Q: What is the target, and where does the binder sit?

A: It is a putative pre-16S rRNA nuclease from bacteria, possibly just one domain of it. The site spans strands and a loop near the start of the chain, plus a helical stretch near its end. All structures and binding effects here are computed, not measured.

Q: The target sequence is: MKYLGIDYGTRRLGLAVSGELDFSYPLAVIENTETLLSDIEKICKDNKIESIVIGESKDFAQNDNEIMTEVREFKAKLEESLGLPVHLHPEFLTSMEAERLQGSNSLNDASAAALILKSYLDTINNKNNNI

The starting design, an 86-residue minibinder, is: SNEEALKQIEGYIAFLEERVLSYSISKKELEDDIFKLQKRFENKLDELKKSGKDIEEYKELKEQYLYFLELSKKLMKKFEEVQKQQ

Here is the predicted structure of the unmutated complex.
Amino acid sequence: MKYLGIDYGTRRLGLAVSGELDFSYPLAVIENTETLLSDIEKICKDNKIESIVIGESKDFAQNDNEIMTEVREFKAKLEESLGLPVHLHPEFLTSMEAERLQGSNSLNDASAAALILKSYLDTINNKNNNI
Amino acid sequence: SNEEALKQIEGYIAFLEERVLSYSISKKELEDDIFKLQKRFENKLDELKKSGKDIEEYKELKEQYLYFLELSKKLMKKFEEVQKQQ
Repeated sequence: MKYLGIDYGTRRLGLAVSGELDFSYPLAVIENTETLLSDIEKICKDNKIESIVIGESKDFAQNDNEIMTEVREFKAKLEESLGLPVHLHPEFLTSMEAERLQGSNSLNDASAAALILKSYLDTINNKNNNI
Repeated sequence: SNEEALKQIEGYIAFLEERVLSYSISKKELEDDIFKLQKRFENKLDELKKSGKDIEEYKELKEQYLYFLELSKKLMKKFEEVQKQQ
């Protein structure tokens, strides 16, 4: 199954894709504009995406923030438009990963999406292997 | 396709290399990530070998695995070089 991983931001989205052996790698960074939904639809079509994973952003106190309202609306629009399953996956970052995500270049956003997708795929694979 | 799979392997290794060059991956994390993918390759190769049906698919996957191992070895050498510059 091919997955698209999304690190959702108010200005930009980081995107990653899975390989056939359920490993993830950075794909792109795109701008969060009025065309966002159609941009994602094209990317999903071009990459034959069958499921989407979006990072669930929480503060250190684990409270929802304003960006999660946008994320939930975006999830609903994607499900309606694409008919694809969309999953929210919590982000659990080490201090090294948090420092990397504070970088300003576009590759850091796509790398963050790859880590989100990696975490999700690792969770699924562990459930399949834990019996 | 085989070509798509080779591109995906290159993309994954480039992602790991970016994390090495930015000092955002530990030796243990890098070794663990490489080992997990190595195991996935080995499991799939074993599955294809046991089935006996897909000789061409087995050969292609074996090529992909050897390519992954070659790139991983170069990446581990790069990690050691980067660590010495710190």

What does mutating the binder's Ser24 to Tyr do?

A: The design is about level with the start by the score, so Ser24 stays. In this loop, serine touches the target's Arg100 and makes a backbone hydrogen bond to it. Tyrosine instead lies against the target's Glu97, Leu101, Leu107 and Leu115. The new packing may simply offset what is lost.

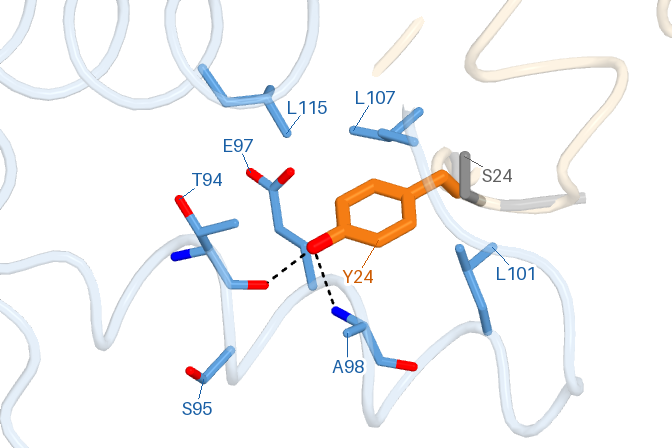
Ser24 to Tyr near the target's Glu97, Leu101, Leu107 and Leu115, with the old side chain gray, the new one orange and target residues blue. Dashes in these pictures mark polar contacts in a single prediction; some don't hold up in repeat predictions, and the text doesn't count them.

Q: What about Gln8 to Asp, in the binder's first helix?

A: By the score it is far superior, and it becomes the best design so far. Glutamine rests against the target's Phe23 and Tyr25. Aspartate keeps those contacts and adds a hydrogen bond to Tyr25, probably because its short carboxylate is well placed to accept one. The binder's Phe15 also reaches Tyr25, while its Glu18 leaves the target's Leu107.

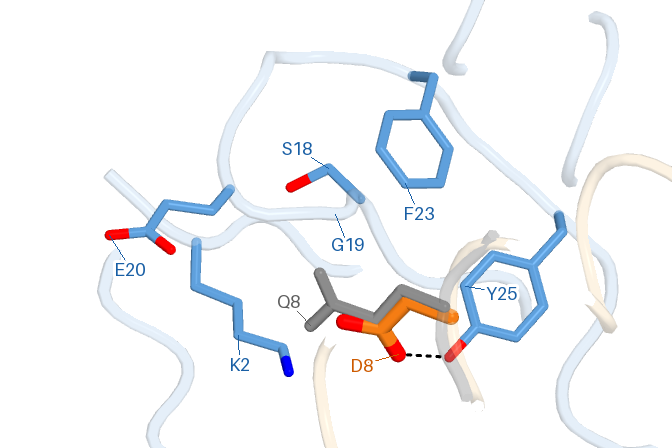
Gln8 to Asp, with the target's Lys2, Gly19, Phe23 and Tyr25.

Q: And Asp8 to Met?

A: That design is far inferior by the score. No reliable binding arrangement is predicted, so there are no new contacts to read. Methionine is longer and largely nonpolar, and is poorly suited to replace aspartate's hydrogen bond with the target's Tyr25.

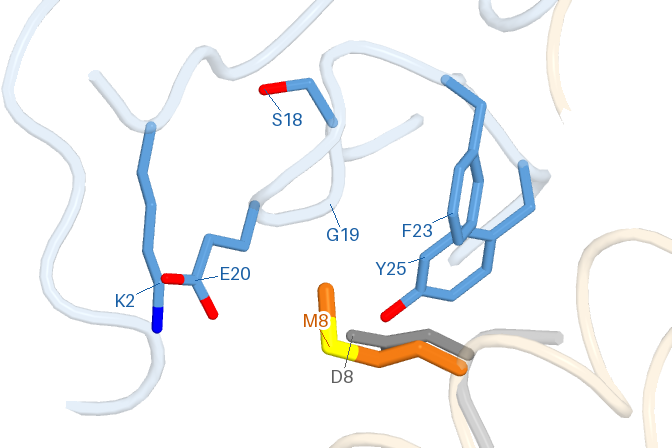
Asp8 to Met, shown with the target's Lys2, Phe23 and Tyr25.

Q: In the second helix, how does Asp33 to Gln fare?

A: It is inferior by the score to the best design so far. Aspartate forms a salt bridge with the target's Lys118, which neutral glutamine only grazes. The binder shifts, and its Lys36 no longer sits near that lysine. Easing this repulsion apparently does not make up for the lost charge pair.

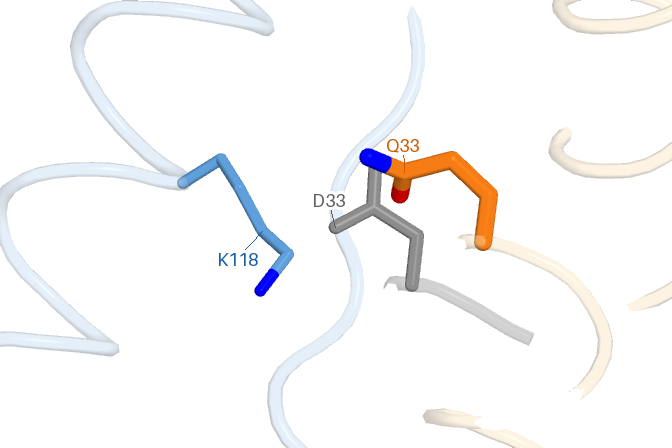
Asp33 to Gln beside the target's Lys118.

Q: What if Asp33 goes to Leu?

A: The result is far inferior by the score, and the complex cannot be modelled with confidence. Leucine offers the target's Lys118 neither a charge nor a hydrogen bond, a likely reason for the drop.

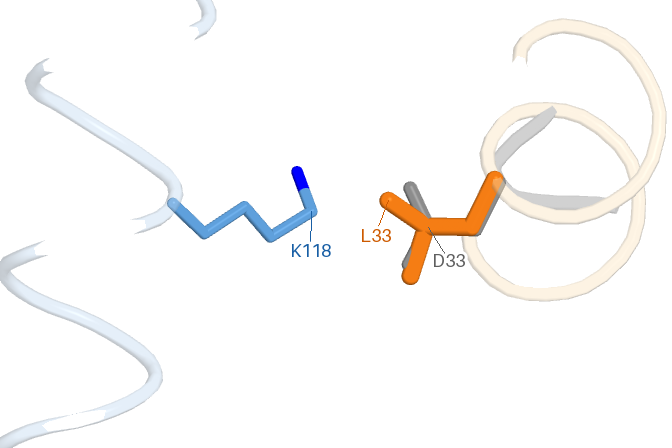
Asp33 to Leu, laid onto the earlier design's pose, with the target's Lys118.

Q: Further along that helix, what does Arg40 to Gln do?

A: The score is essentially unchanged, and Arg40 is kept. Arginine touches the target's Leu21, hydrogen-bonds to the backbone of Leu21 and Asp22, and pairs with Asp122. Glutamine retains only the packing and hydrogen bond with Leu21, which suggests that the salt bridge adds little here.

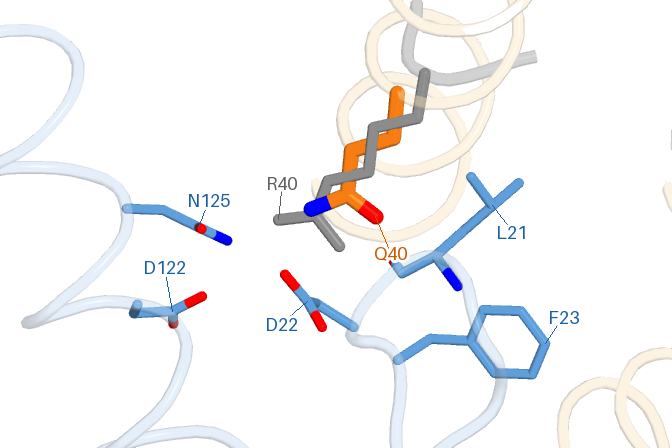
Arg40 to Gln, with the target's Leu21, Asp22 and Asp122.

Q: How about Ile9 to Leu, in the first helix?

A: This design is superior by the score and takes over as the best so far, carrying Asp8 and Leu9. Isoleucine only brushes the target's Phe23, whereas leucine settles against it. Branching farther from the backbone probably puts its methyl groups within better reach of the ring. The gain comes even though the binder's Arg40 loses its salt bridge to the target's Asp122.

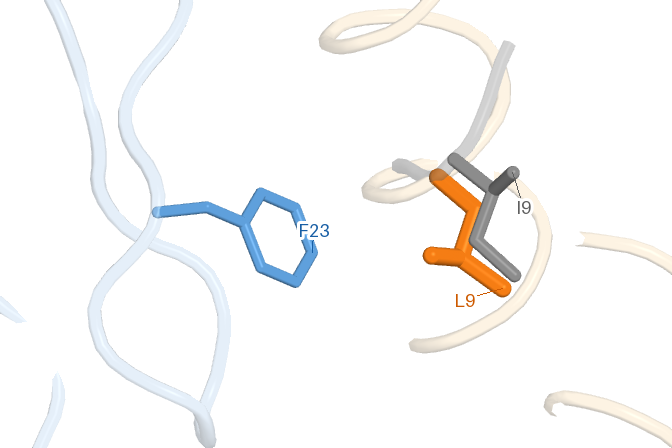
Ile9 to Leu next to the target's Phe23.

Q: With Leu9 in place, what happens if Asp8 goes back to Gln?

A: By the score, the reversal is far inferior. In the best design so far, Asp8 also pairs with the target's Lys2 and sits against Gly19. Glutamine loses both contacts, though it still touches Phe23 and hydrogen-bonds to Tyr25, so that bond alone seems insufficient. The binder's Glu4 also loses a salt bridge to the target's Lys48, and its Phe15 slips off Tyr25.

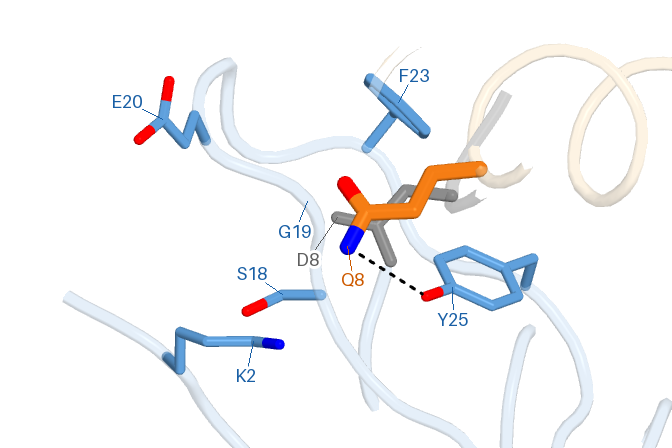
Asp8 to Gln, with the target's Lys2, Gly19, Phe23 and Tyr25.

Q: What comes of Gly11 to Val, about a turn along the helix?

A: It is far inferior by the score. Glycine hardly meets the target's Tyr25, while valine presses against it, and the binder's Arg40 gains contact with the target's Asp22. But Asp8 parts from the target's Lys2 and Gly19, and Glu4 from its Lys48. The added bulk plausibly keeps the helix from sitting close enough for those contacts.

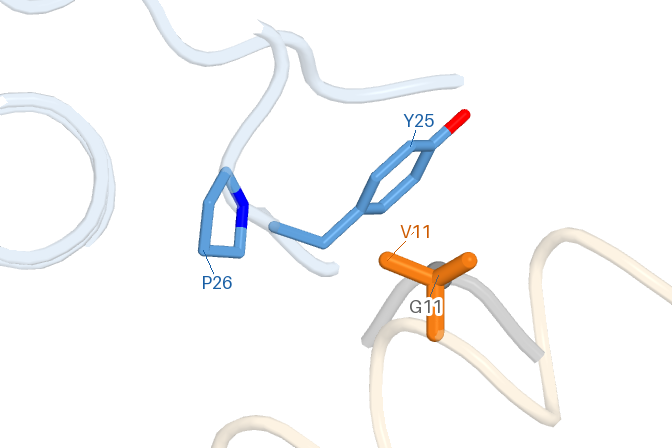
Gly11 to Val, with the target's Tyr25 and Pro26.

Q: And Leu37 to Lys, in the second helix?

A: The mutation leaves the design inferior by the score. Leucine covers the target's hydrophobic Leu21 and Phe23. Lysine keeps Phe23 but gives up Leu21, and hydrogen-bonds to the backbone of Asp22. The binder's Phe41 and Phe68 reach Phe23, and its Arg40 regains the Asp122 salt bridge but loses a hydrogen bond to Leu21. Asp8 loses contact with the target's Gly19 and Phe23. A charge seems to unsettle this nonpolar patch.

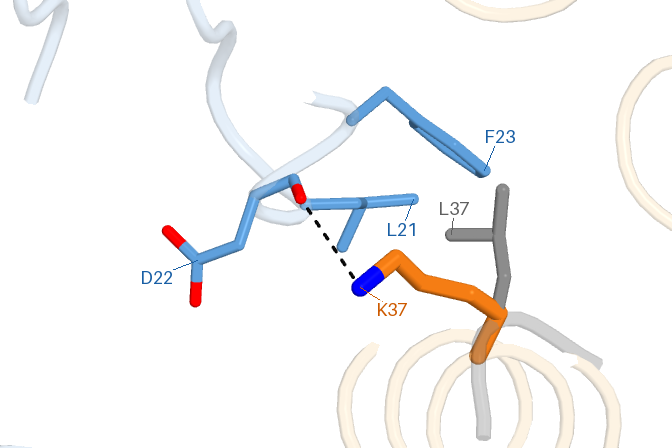
Leu37 to Lys, with the target's Leu21, Asp22 and Phe23.

Q: Where does Asp33 to Ala land?

A: It is far inferior by the score. The salt bridge to the target's Lys118 disappears, and alanine makes no lasting contact. The binder's Glu18 also loses a hydrogen bond to the target's Ser111. Since small, bulky and polar neutral replacements all fall short, the negative charge is probably what matters.

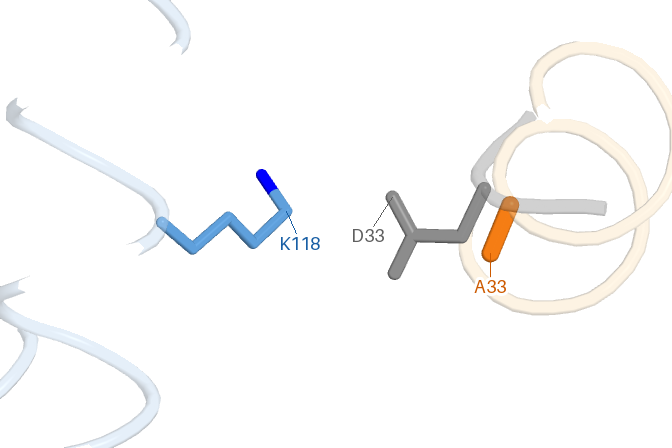
Asp33 to Ala near the target's Lys118.

Q: Asp8 to Glu keeps the charge. How does it compare?

A: By the score it is far inferior to the best design so far. Glutamate hydrogen-bonds to the target's backbone from Gly19 through Phe23 and still touches Tyr25, but loses the Lys2 salt bridge and the Tyr25 hydrogen bond. The binder's Leu37 also leaves the target's Leu21. The extra methylene appears to carry the charge to a less useful spot.

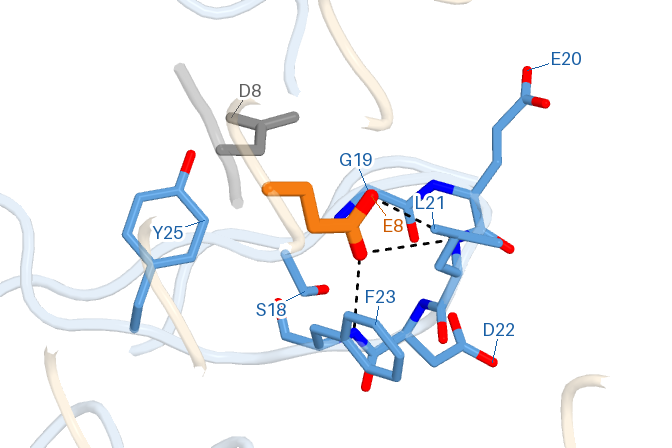
Asp8 to Glu, with the target's Gly19 through Phe23 and Tyr25.

Q: What about Glu4 to Tyr, near the start of the first helix?

A: That gives a design far inferior by the score. Glutamate pairs with the target's Lys48, while tyrosine finds no stable partner. The binder's Leu9 also loses the target's Phe23, and its Glu18 loses Ser111, so the salt bridge may help hold the whole helix in place.

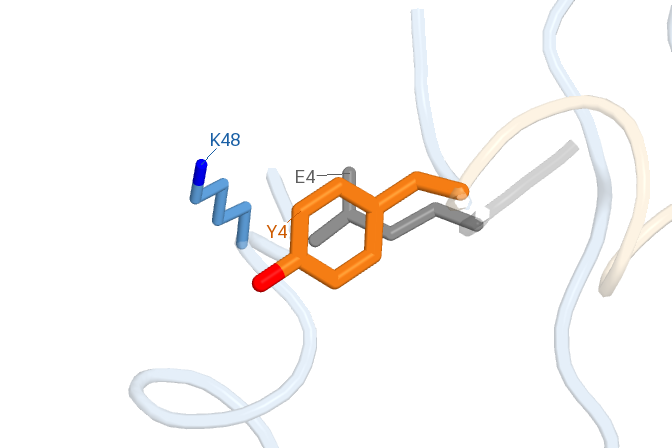
Glu4 to Tyr beside the target's Lys48.

Q: What does mutating the binder's Tyr23 to Gly do?

A: It is superior by the score, so Gly23 joins Asp8 and Leu9 in the best design so far. Neither residue at this loop position keeps steady contact with the target, so direct contacts do not explain the gain. Elsewhere, the binder's Arg40 pairs with the target's Asp122 again, and its Lys44 meets Leu21. A more flexible loop might let the helices settle better.

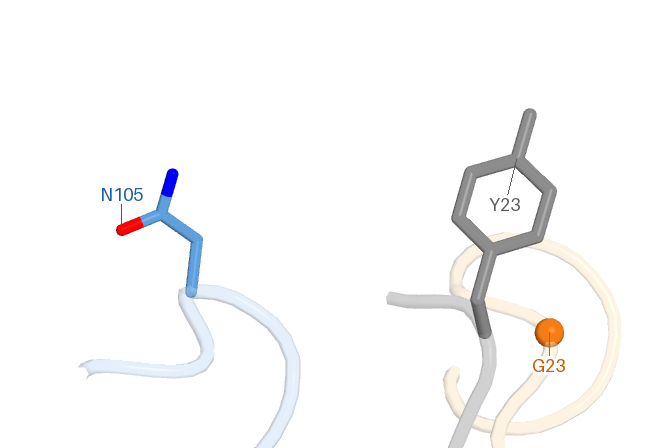
The binder's Tyr23 to Gly, with the target's Asn105.

Q: How does Asp8 to Tyr fare in that design?

A: It comes out far inferior by the score. The ring lies against the target's Val17, Ser18, Gly19 and Tyr25, but the Lys2 salt bridge, Tyr25 hydrogen bond and Phe23 contact are gone. The binder's Glu4 picks up Lys2 and its Phe41 reaches Phe23, while its Leu37 loses Leu21. The new packing apparently cannot replace a compact acid.

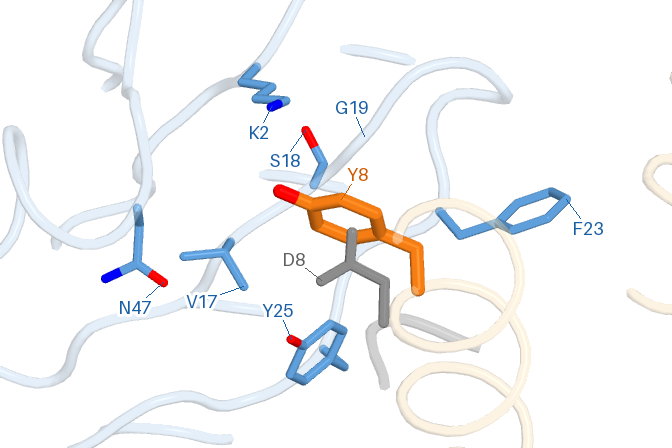
Asp8 to Tyr, with the target's Lys2, Val17, Ser18, Gly19, Phe23 and Tyr25.

Q: And Tyr12 to Arg, in the first helix?

A: This design is far inferior by the score, with no dependable placement on the target. Tyrosine lies against the target's Phe23, and a flexible, charged arginine is presumably a poor substitute for that ring-to-ring contact.

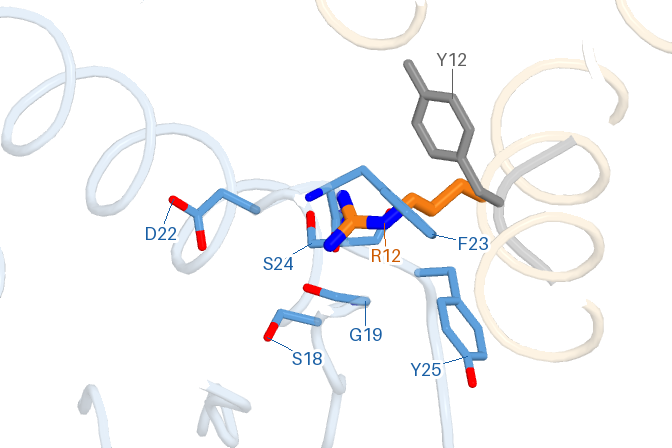
Tyr12 to Arg, laid onto the earlier design's pose, with the target's Asp22, Phe23 and Tyr25.

Q: Which design is best overall?

A: The one combining Gln8 to Asp, Ile9 to Leu and Tyr23 to Gly. It is far superior to the start by the score, and its interface is predicted with confidence.

Its sequence is: SNEEALKDLEGYIAFLEERVLSGSISKKELEDDIFKLQKRFENKLDELKKSGKDIEEYKELKEQYLYFLELSKKLMKKFEEVQKQQ

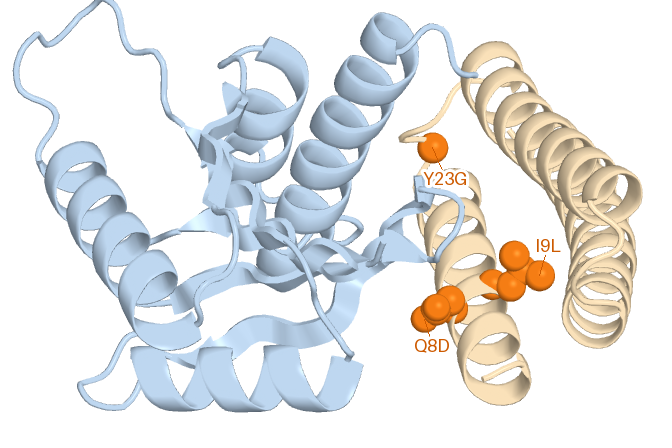
The whole final complex, with the target pale blue, the binder pale orange and the side chains that differ from the start as orange spheres.

Q: What does this target want from a binder?

A: The predictions favor a hydrophobic center flanked by well-placed acids. The binder's Leu9, Tyr12 and Leu37 gather around the target's Phe23, while Leu37 and Phe41 cover Leu21. The binder's Phe15, never varied, spans the target's Tyr25, Pro26, Ser111, Ala114 and Leu115.

Around that center, the binder's Glu4, Asp8 and Asp33 pair with the target's Lys48, Lys2 and Lys118, respectively. Position 8 appears to need both a negative charge and a short reach, since even glutamate does much worse. Glycine is favored over valine at binder position 11 and over tyrosine at 23, while 24 tolerates tyrosine and 40 tolerates glutamine.

For stronger predicted binding, avoid neutralizing those acids, lengthening the side chain at 8, adding bulk at 11, or putting a positive charge at 12 or 37.